The starting design was a 114-residue nanobody set against a helical face of a DUF2383 domain-containing protein from Bacillota. All the structures and binding effects described here came from computational prediction, and none was measured.

Target sequence: MNGNAELLNFVYQNAQMGVNTMKQIIDLVGEGALKEYLRKQLVGYEEFQQKARKMLNENGCDENEIGMLDRLKTYLMINAQTMMDRGEDHIAKMLITGSNMGIVEAVQNRKRYENAEKEILKLMEQLQHFEEKNVEELKKFL

Starting nanobody: QVQLQESGGGLVQAGGSLRLSCAASGSLSRFQFVGWYRQAPGKQREFVAISAGSSTNYAGSVKGRFTISRDNAKNTVYLQMNSLEPEDTAVYYCNVDSGAAEYWGQGTQVTVSA

Structure prediction before any mutation:
């Protein structure tokens, strides 16, 4: 069990949730620094999603839902519904919490599947660092 | 540690095109994000375009008219600007971001005459 498909699906699902979340809230944020930052986050998640999908297909695998992100998916579903009329600090708080959930799962899955191919483990590391940076930058809006 | 130099600005008539270049002194492939911003006289700097890999996003005011790209072999970021209007007049700045470090160019003036 090398975990190649499991890690690639983790990247894909995490990035897909990021893309969906950014698309739901970017139009709710007024012009300014937070909206600019969310546009940057959106393109970052889109790149991870596309790369993971391509690597899954190159390895003869399809995208599959995995249970590693169920808690994050539920969190985002519930909290995205309450973002209308919320200030930037509430949006930042939700996004920071979601990113931290993804970071914890990324660390655990990198350890669980440490025998995966080097390129796939590198993609996981890049995703983790992307989320860690997101947390630090979003603190500026609290 | 990395220096960015924009070029390609100038005076152009409305409806015209310009291609901005941003030459990096180091390897551009280290940067996850590349982007363009602009600042018109008396206004705050505003977002224009950003790219990570093949993904891009644009300010609504330039979408469909401007295209960001990069050439890692030449260590250069580009902004193709088509259908220019006087409201596009500004100093344009390129930006690169590796996650750990962010760098800005000194800017190039674009002036669009009626």
């Amino acid at each position: 069990m090398n975990g190649n498909a499991e890690l690639l699906n983790f990247v894909y699902q995490n990035a897909q949730m990021g893309v969906n979340t950014m698309k739901q809230i970017i139009d709710l944020v007024g012009e300014g620094a937070l909206k600019e930052y969310l546009r940057k986050q959106l393109v970052g998640y889109e790149e991870f999603q596309q790369k993971a999908r391509k690597m899954l297909n190159e390895n003869g695998c399809d995208e599959n839902e995995i249970g590693m992100l169920d808690r994050l998916k539920t969190y985002l579903m519930i909290n995205a519904q309450t973002m209308m009329d919320r200030g930037e600090d509430h949006i930042a708080k939700m996004l920071i919490t979601g990113s931290n959930m993804g970071i914890v799962e990324a660390v655990q899955n990198r350890k669980r599947y440490e025998n995966a191919e080097k390129e796939i483990l590198k993609l996981m590391e890049q995703l983790q660092h992307f989320e860690e940076k997101n947390v630090e930058e979003l603190k500026k809006f609290l | 540690q990395v220096q960015l130099q924009e070029s390609g600005g100038g005076l152009v008539q409305a409806g015209g095109s310009l291609r901005l270049s941003c030459a990096a002194s180091g390897s551009l492939s280290r940067f996850q994000f590349v982007g363009w911003y602009r600042q018109a006289p008396g206004k705050q700097r505003e977002f224009v375009a950003i790219s990570a890999g093949s993904s891009t996003n644009y300010a609504g005011s330039v979408k469909g008219r401007f295209t960001i790209s990069r050439d890692n072999a030449k260590n250069t970021v580009y902004l193709q600007m088509n259908s220019l209007e006087p409201e596009d007049t500004a100093v344009y700045y390129c930006n690169v971001d590796s996650g750990a470090a962010e760098y800005w160019g000194q800017g190039t003036q674009v002036t669009v005459s009626a």

Residues are numbered sequentially along each chain, not by an antibody scheme. At the center of the interface, the nanobody's F33 in CDR1 lay against the target's K40, V43, G44 and F130. From CDR2, I50 rested on target K40 and V43, A52 met V43, and S54 and N57 hydrogen-bonded to the target helix. Framework residue F47 leaned on target E36 and R39. In CDR3, D97 formed salt bridges with target K40 and K133, while the backbone of G99 hydrogen-bonded to K133.

Each variant carried one nanobody mutation and was compared with the baseline, the best design up to that point.

Y58→S shortened a CDR2 tyrosine that only grazed the target's R39. The variant ranked about level with the baseline and was not kept. Serine grazed R39 too, while contacts shuffled elsewhere: A52 and G53 engaged target E47, and F33 and F47 lost some of their hold. The tyrosine ring seemed to contribute little.

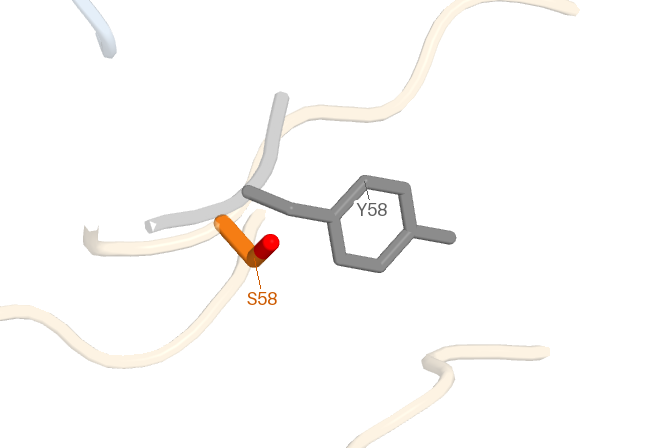
Y58→S, with the old side chain in gray and the new one in orange; target residues, blue in these close-ups, are too distant to appear here. Only one of the repeated predictions is pictured each time, with dashes for its possible hydrogen bonds; the description keeps to bonds found in a majority of the models.

Q32→I put a branched hydrocarbon in place of a CDR1 glutamine that brushed target F48 and F130. It ranked far lower, and no reliable binding pose emerged. Such light contacts don't explain so large a drop, though glutamine's polar tip may have mattered with the target's acidic E47 nearby.

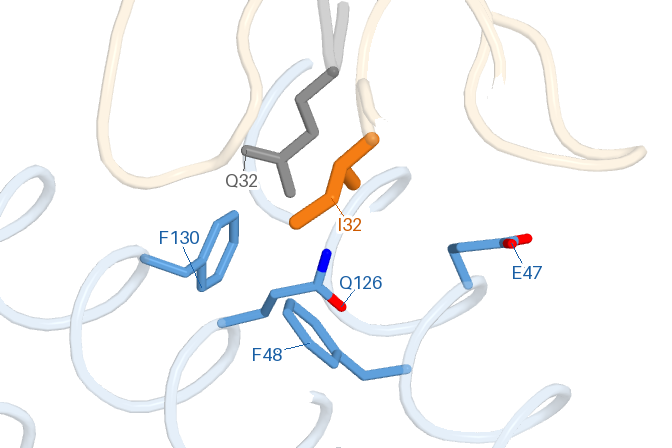
Q32→I beside target E47, F48, Q126 and F130.

F33→I exchanged the ring lying on target K40, V43, G44 and F130 for a smaller, still hydrophobic side chain. The ranking fell a long way, and the nanobody could not be placed with confidence. Glycine leaves a shallow opening on a helix surface, and a flat ring probably covered the one at G44 in a way isoleucine could not.

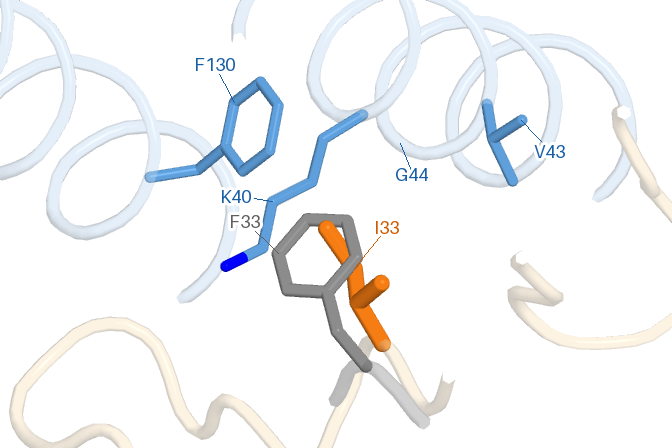
F33→I with target K40, V43, G44 and F130.

S55→G removed a CDR2 side chain that lightly touched target V43, E46, E47 and Q50. This variant ranked much lower and had no dependable pose. Little contact had been at stake, so the cost may have come from glycine making the loop more flexible.

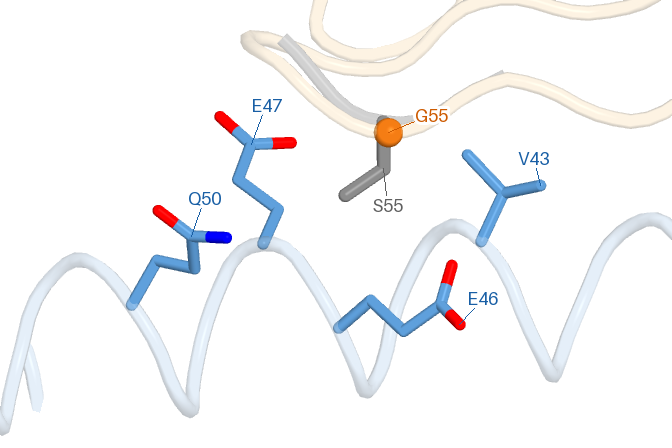
S55→G near target V43, E46, E47 and Q50.

I50→W brought the largest side chain to a CDR2 position packed against target K40 and V43. The result was a far lower rank, with the docking left uncertain. Isoleucine already sat close against the helix, and tryptophan likely needed more room than there was.

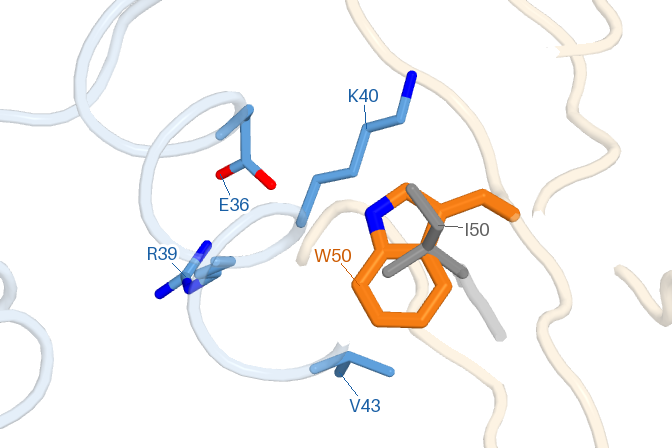
I50→W facing target E36, R39, K40 and V43.

D97→Y replaced the CDR3 aspartate that paired with target K40 and K133. It ranked far below the baseline, without a trustworthy pose. Tyrosine has no negative charge to offer the lysines, and its bulk may have added to the trouble.

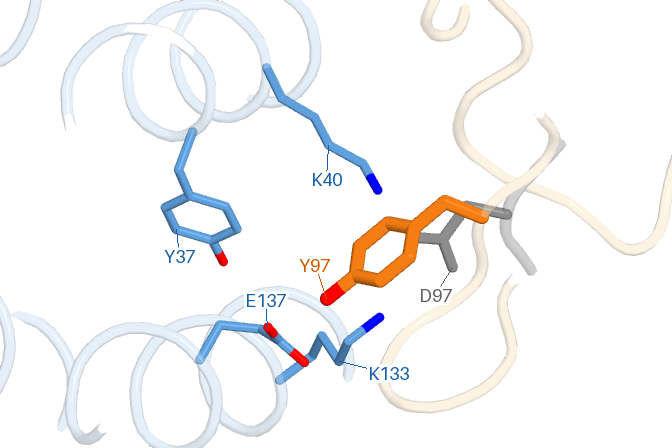
D97→Y laid onto the earlier design's pose, with target Y37, K40, K133 and E137.

A52→L enlarged the CDR2 alanine resting on target V43. The variant dropped far down the ranking, and its placement was unresolved. A methyl group that already reaches the target suggests a narrow gap, which leucine would probably have wedged open.

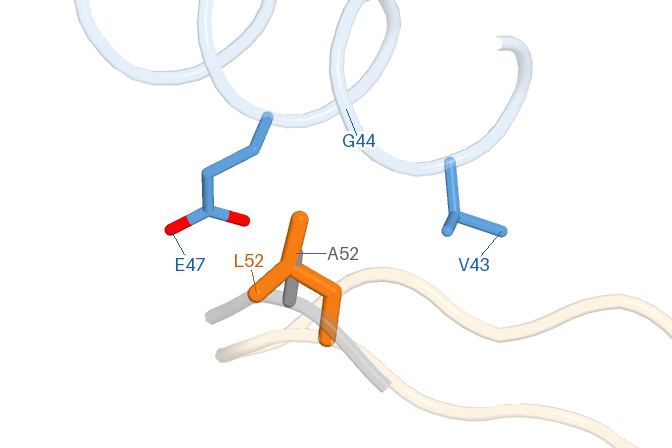
A52→L next to target V43, G44 and E47.

S55→F placed an aromatic ring where serine had skimmed target V43, E46, E47 and Q50. It ranked higher and became the baseline. The phenylalanine packed against E46, E47 and Q50, and the nanobody's Q32 gained a hydrogen bond to E47. Glutamate and glutamine have polar tips but hydrocarbon stems, and together these stems plausibly made a ledge for the ring.

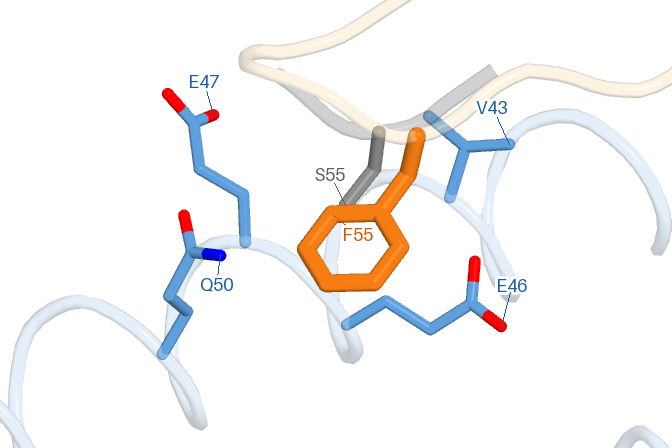
S55→F alongside target V43, E46, E47 and Q50.

A100→D added a negative charge at a CDR3 position that had no steady contact with the target. This variant ranked higher, so the baseline now carried both F55 and D100. The aspartate hydrogen-bonded to target H129. A carboxylate is a good partner for histidine, and it apparently extended the interface to a residue that alanine could not engage.

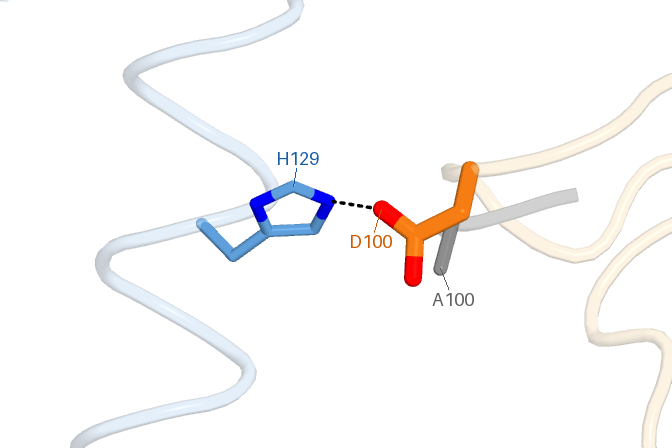
A100→D and target H129.

F33→D put a short, charged side chain in place of the ring covering target K40, V43, G44 and F130. It ranked much lower, and the prediction settled on no convincing pose. Any attraction to K40 was presumably outweighed by losing the ring and pressing a charge against a largely nonpolar patch.

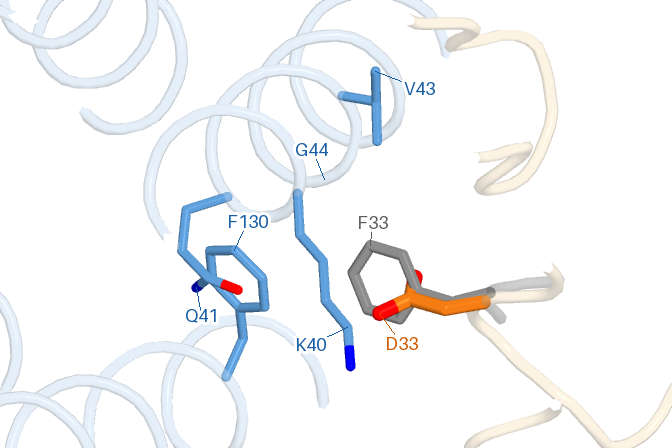
F33→D laid onto the earlier design's pose, with target K40, Q41, V43, G44 and F130.

F55→S restored the original serine, with D100 still present, removing a ring that in this baseline packed on target V43, E46, E47 and Q50. The variant ranked lower. Serine kept contact with V43 and E46 and hydrogen-bonded to Q50, but no longer packed on E47. The ring's broader coverage seemed to be worth more than that hydrogen bond.

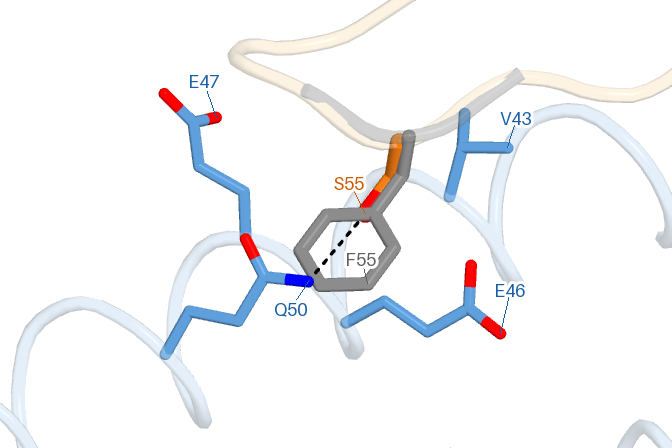
F55→S with target V43, E46, E47 and Q50.

I50→P substituted proline for the isoleucine on target K40 and V43. Its rank was far lower. Proline packed on R39 and K40 but missed V43, and the bonding around target R39 rearranged: F47 and N57 made backbone hydrogen bonds there, while Y58 lost the one it had in the baseline. Proline probably left V43 poorly covered and may also have distorted the nanobody's strand.

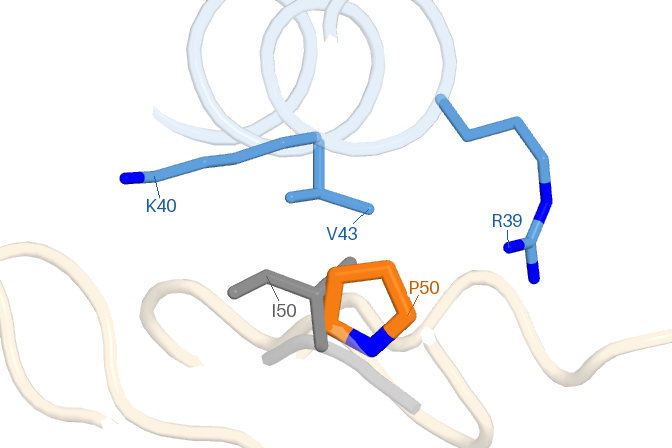
I50→P beside target R39, K40 and V43.

F55→L swapped the ring on target V43, E46, E47 and Q50 for a branched aliphatic group. It ranked far lower and gave no reliable pose. Hydrophobicity alone was evidently not enough, and the flat shape of phenylalanine may have been what fitted. The contacts don't reveal why leucine fared worse than serine.

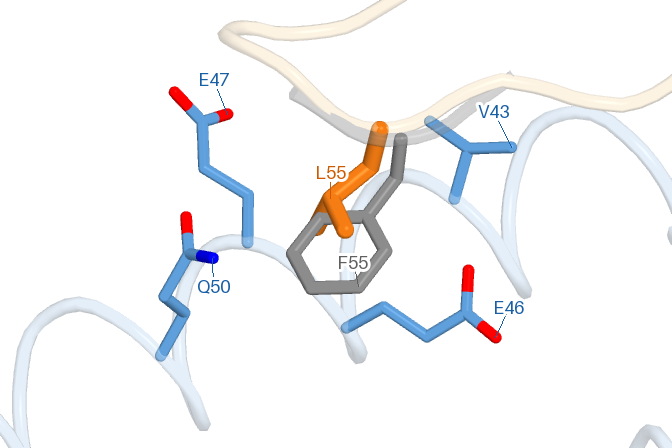
F55→L near target V43, E46, E47 and Q50.

G53→V added a side chain to a CDR2 glycine that just reached target E47. The variant landed far below the baseline. Valine did pack on E47, and S54 and N57 picked up hydrogen bonds involving backbone atoms, but Q32 lost its bond to E47 and F33 lost its packing on target K40 and V43. The added bulk likely shifted the nanobody, trading central contacts for peripheral ones.

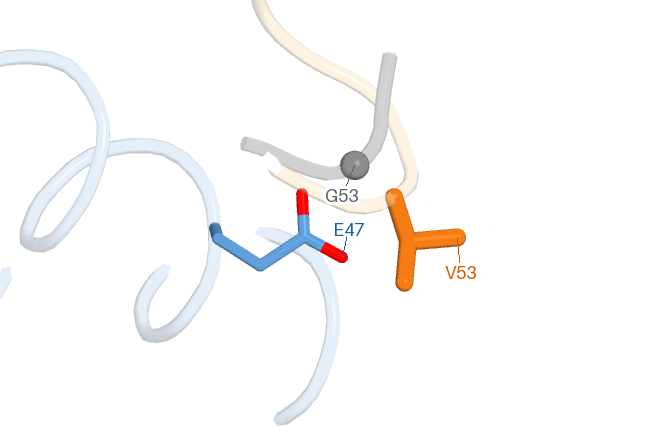
G53→V against target E47.

T56→I made a CDR2 residue more hydrophobic where it had only a glancing contact with target V43. It ranked lower. Isoleucine came no nearer to packing on V43, although D100 packed against target H129 elsewhere. The contacts offer no clear reason for the decline; isoleucine may simply have left a nonpolar group exposed to water.

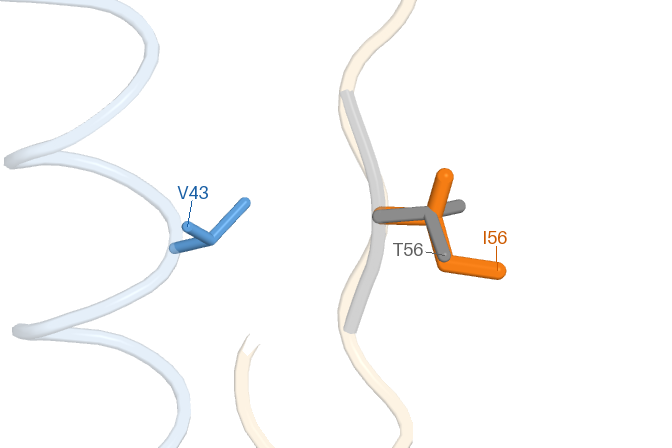
T56→I near target V43.

A52→N introduced a larger, polar group at the alanine, which in this baseline met both V43 and E47 of the target. The ranking fell sharply, and no pose could be trusted. With leucine and asparagine both faring badly despite their different chemistry, size looked like the common problem.

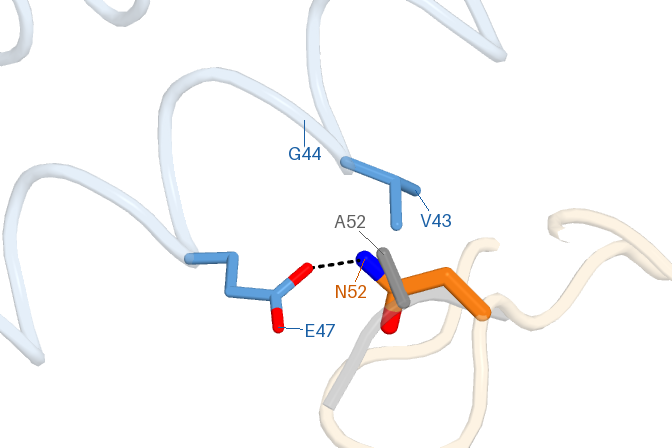
A52→N with target V43, G44 and E47.

Y58→R put a positive charge on a residue whose backbone hydrogen-bonded to target R39. The rank was essentially unchanged, and tyrosine stayed. Arginine preserved the same backbone bond. Together with the serine variant, this suggested that the side chain here had little part in the interface.

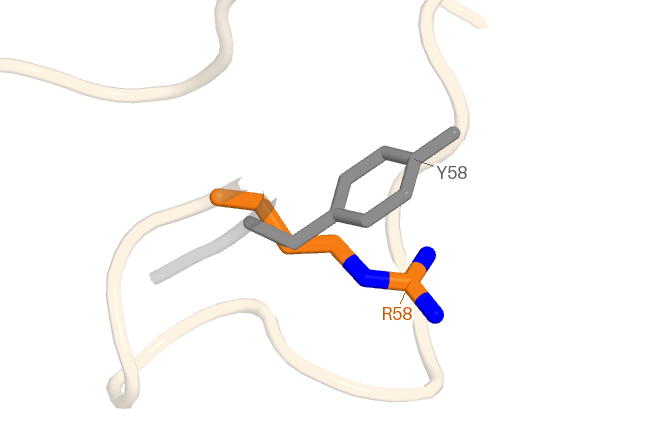
Y58→R, with no target residue near enough to be drawn.

F33→Q offered a neutral, polar side chain in place of the ring on target K40, V43, G44 and F130. It ranked far lower, with no credible placement on the target. Hydrophobic, acidic and neutral polar replacements had now all fared alike, pointing to the broad aromatic face as the likely requirement.

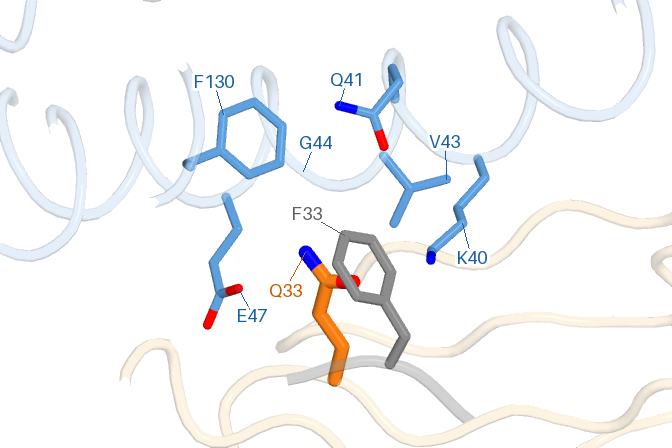
F33→Q among target K40, Q41, V43, G44, E47 and F130.

The best design overall was S55→F/A100→D. It ranked far higher than the starting nanobody, although its predicted interface was only moderately confident.

Final nanobody: QVQLQESGGGLVQAGGSLRLSCAASGSLSRFQFVGWYRQAPGKQREFVAISAGSFTNYAGSVKGRFTISRDNAKNTVYLQMNSLEPEDTAVYYCNVDSGDAEYWGQGTQVTVSA

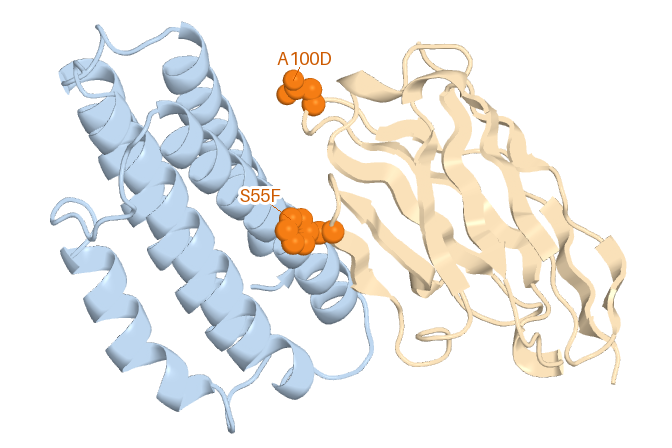
The final complex, with the target in pale blue, the nanobody in pale orange and the side chains that differ from the start as orange spheres.

For this target, the predictions favor a close-fitting nonpolar center around V43 and G44. On the nanobody, that means a phenylalanine ring at 33, a medium-sized hydrophobe like isoleucine at 50, and very small residues at 52 and 53, where CDR2 runs close to the helix. They also favor phenylalanine at 55, lying across target V43, E46, E47 and Q50.

Around that center, the modelled binding relies on matched polar partners: aspartate at 97 for target K40, aspartate at 100 for target H129, and glutamine at 32 for target E47. Nanobody F47, S54, N57 and G99 also contact the target, but were never varied. Position 58 appears tolerant, since its bond comes from the backbone.

The changes to avoid, as far as the predictions go, are removing the ring at 33 or the acid at 97, crowding 50, 52 or 53, and placing proline at 50 or glycine at 55. Nor do they favor hydrophobicity for its own sake: isoleucine at 32 or 56 and leucine at 55 all ranked lower, while the higher ranks came from side chains whose shape or polarity suited the patch of target in front of them.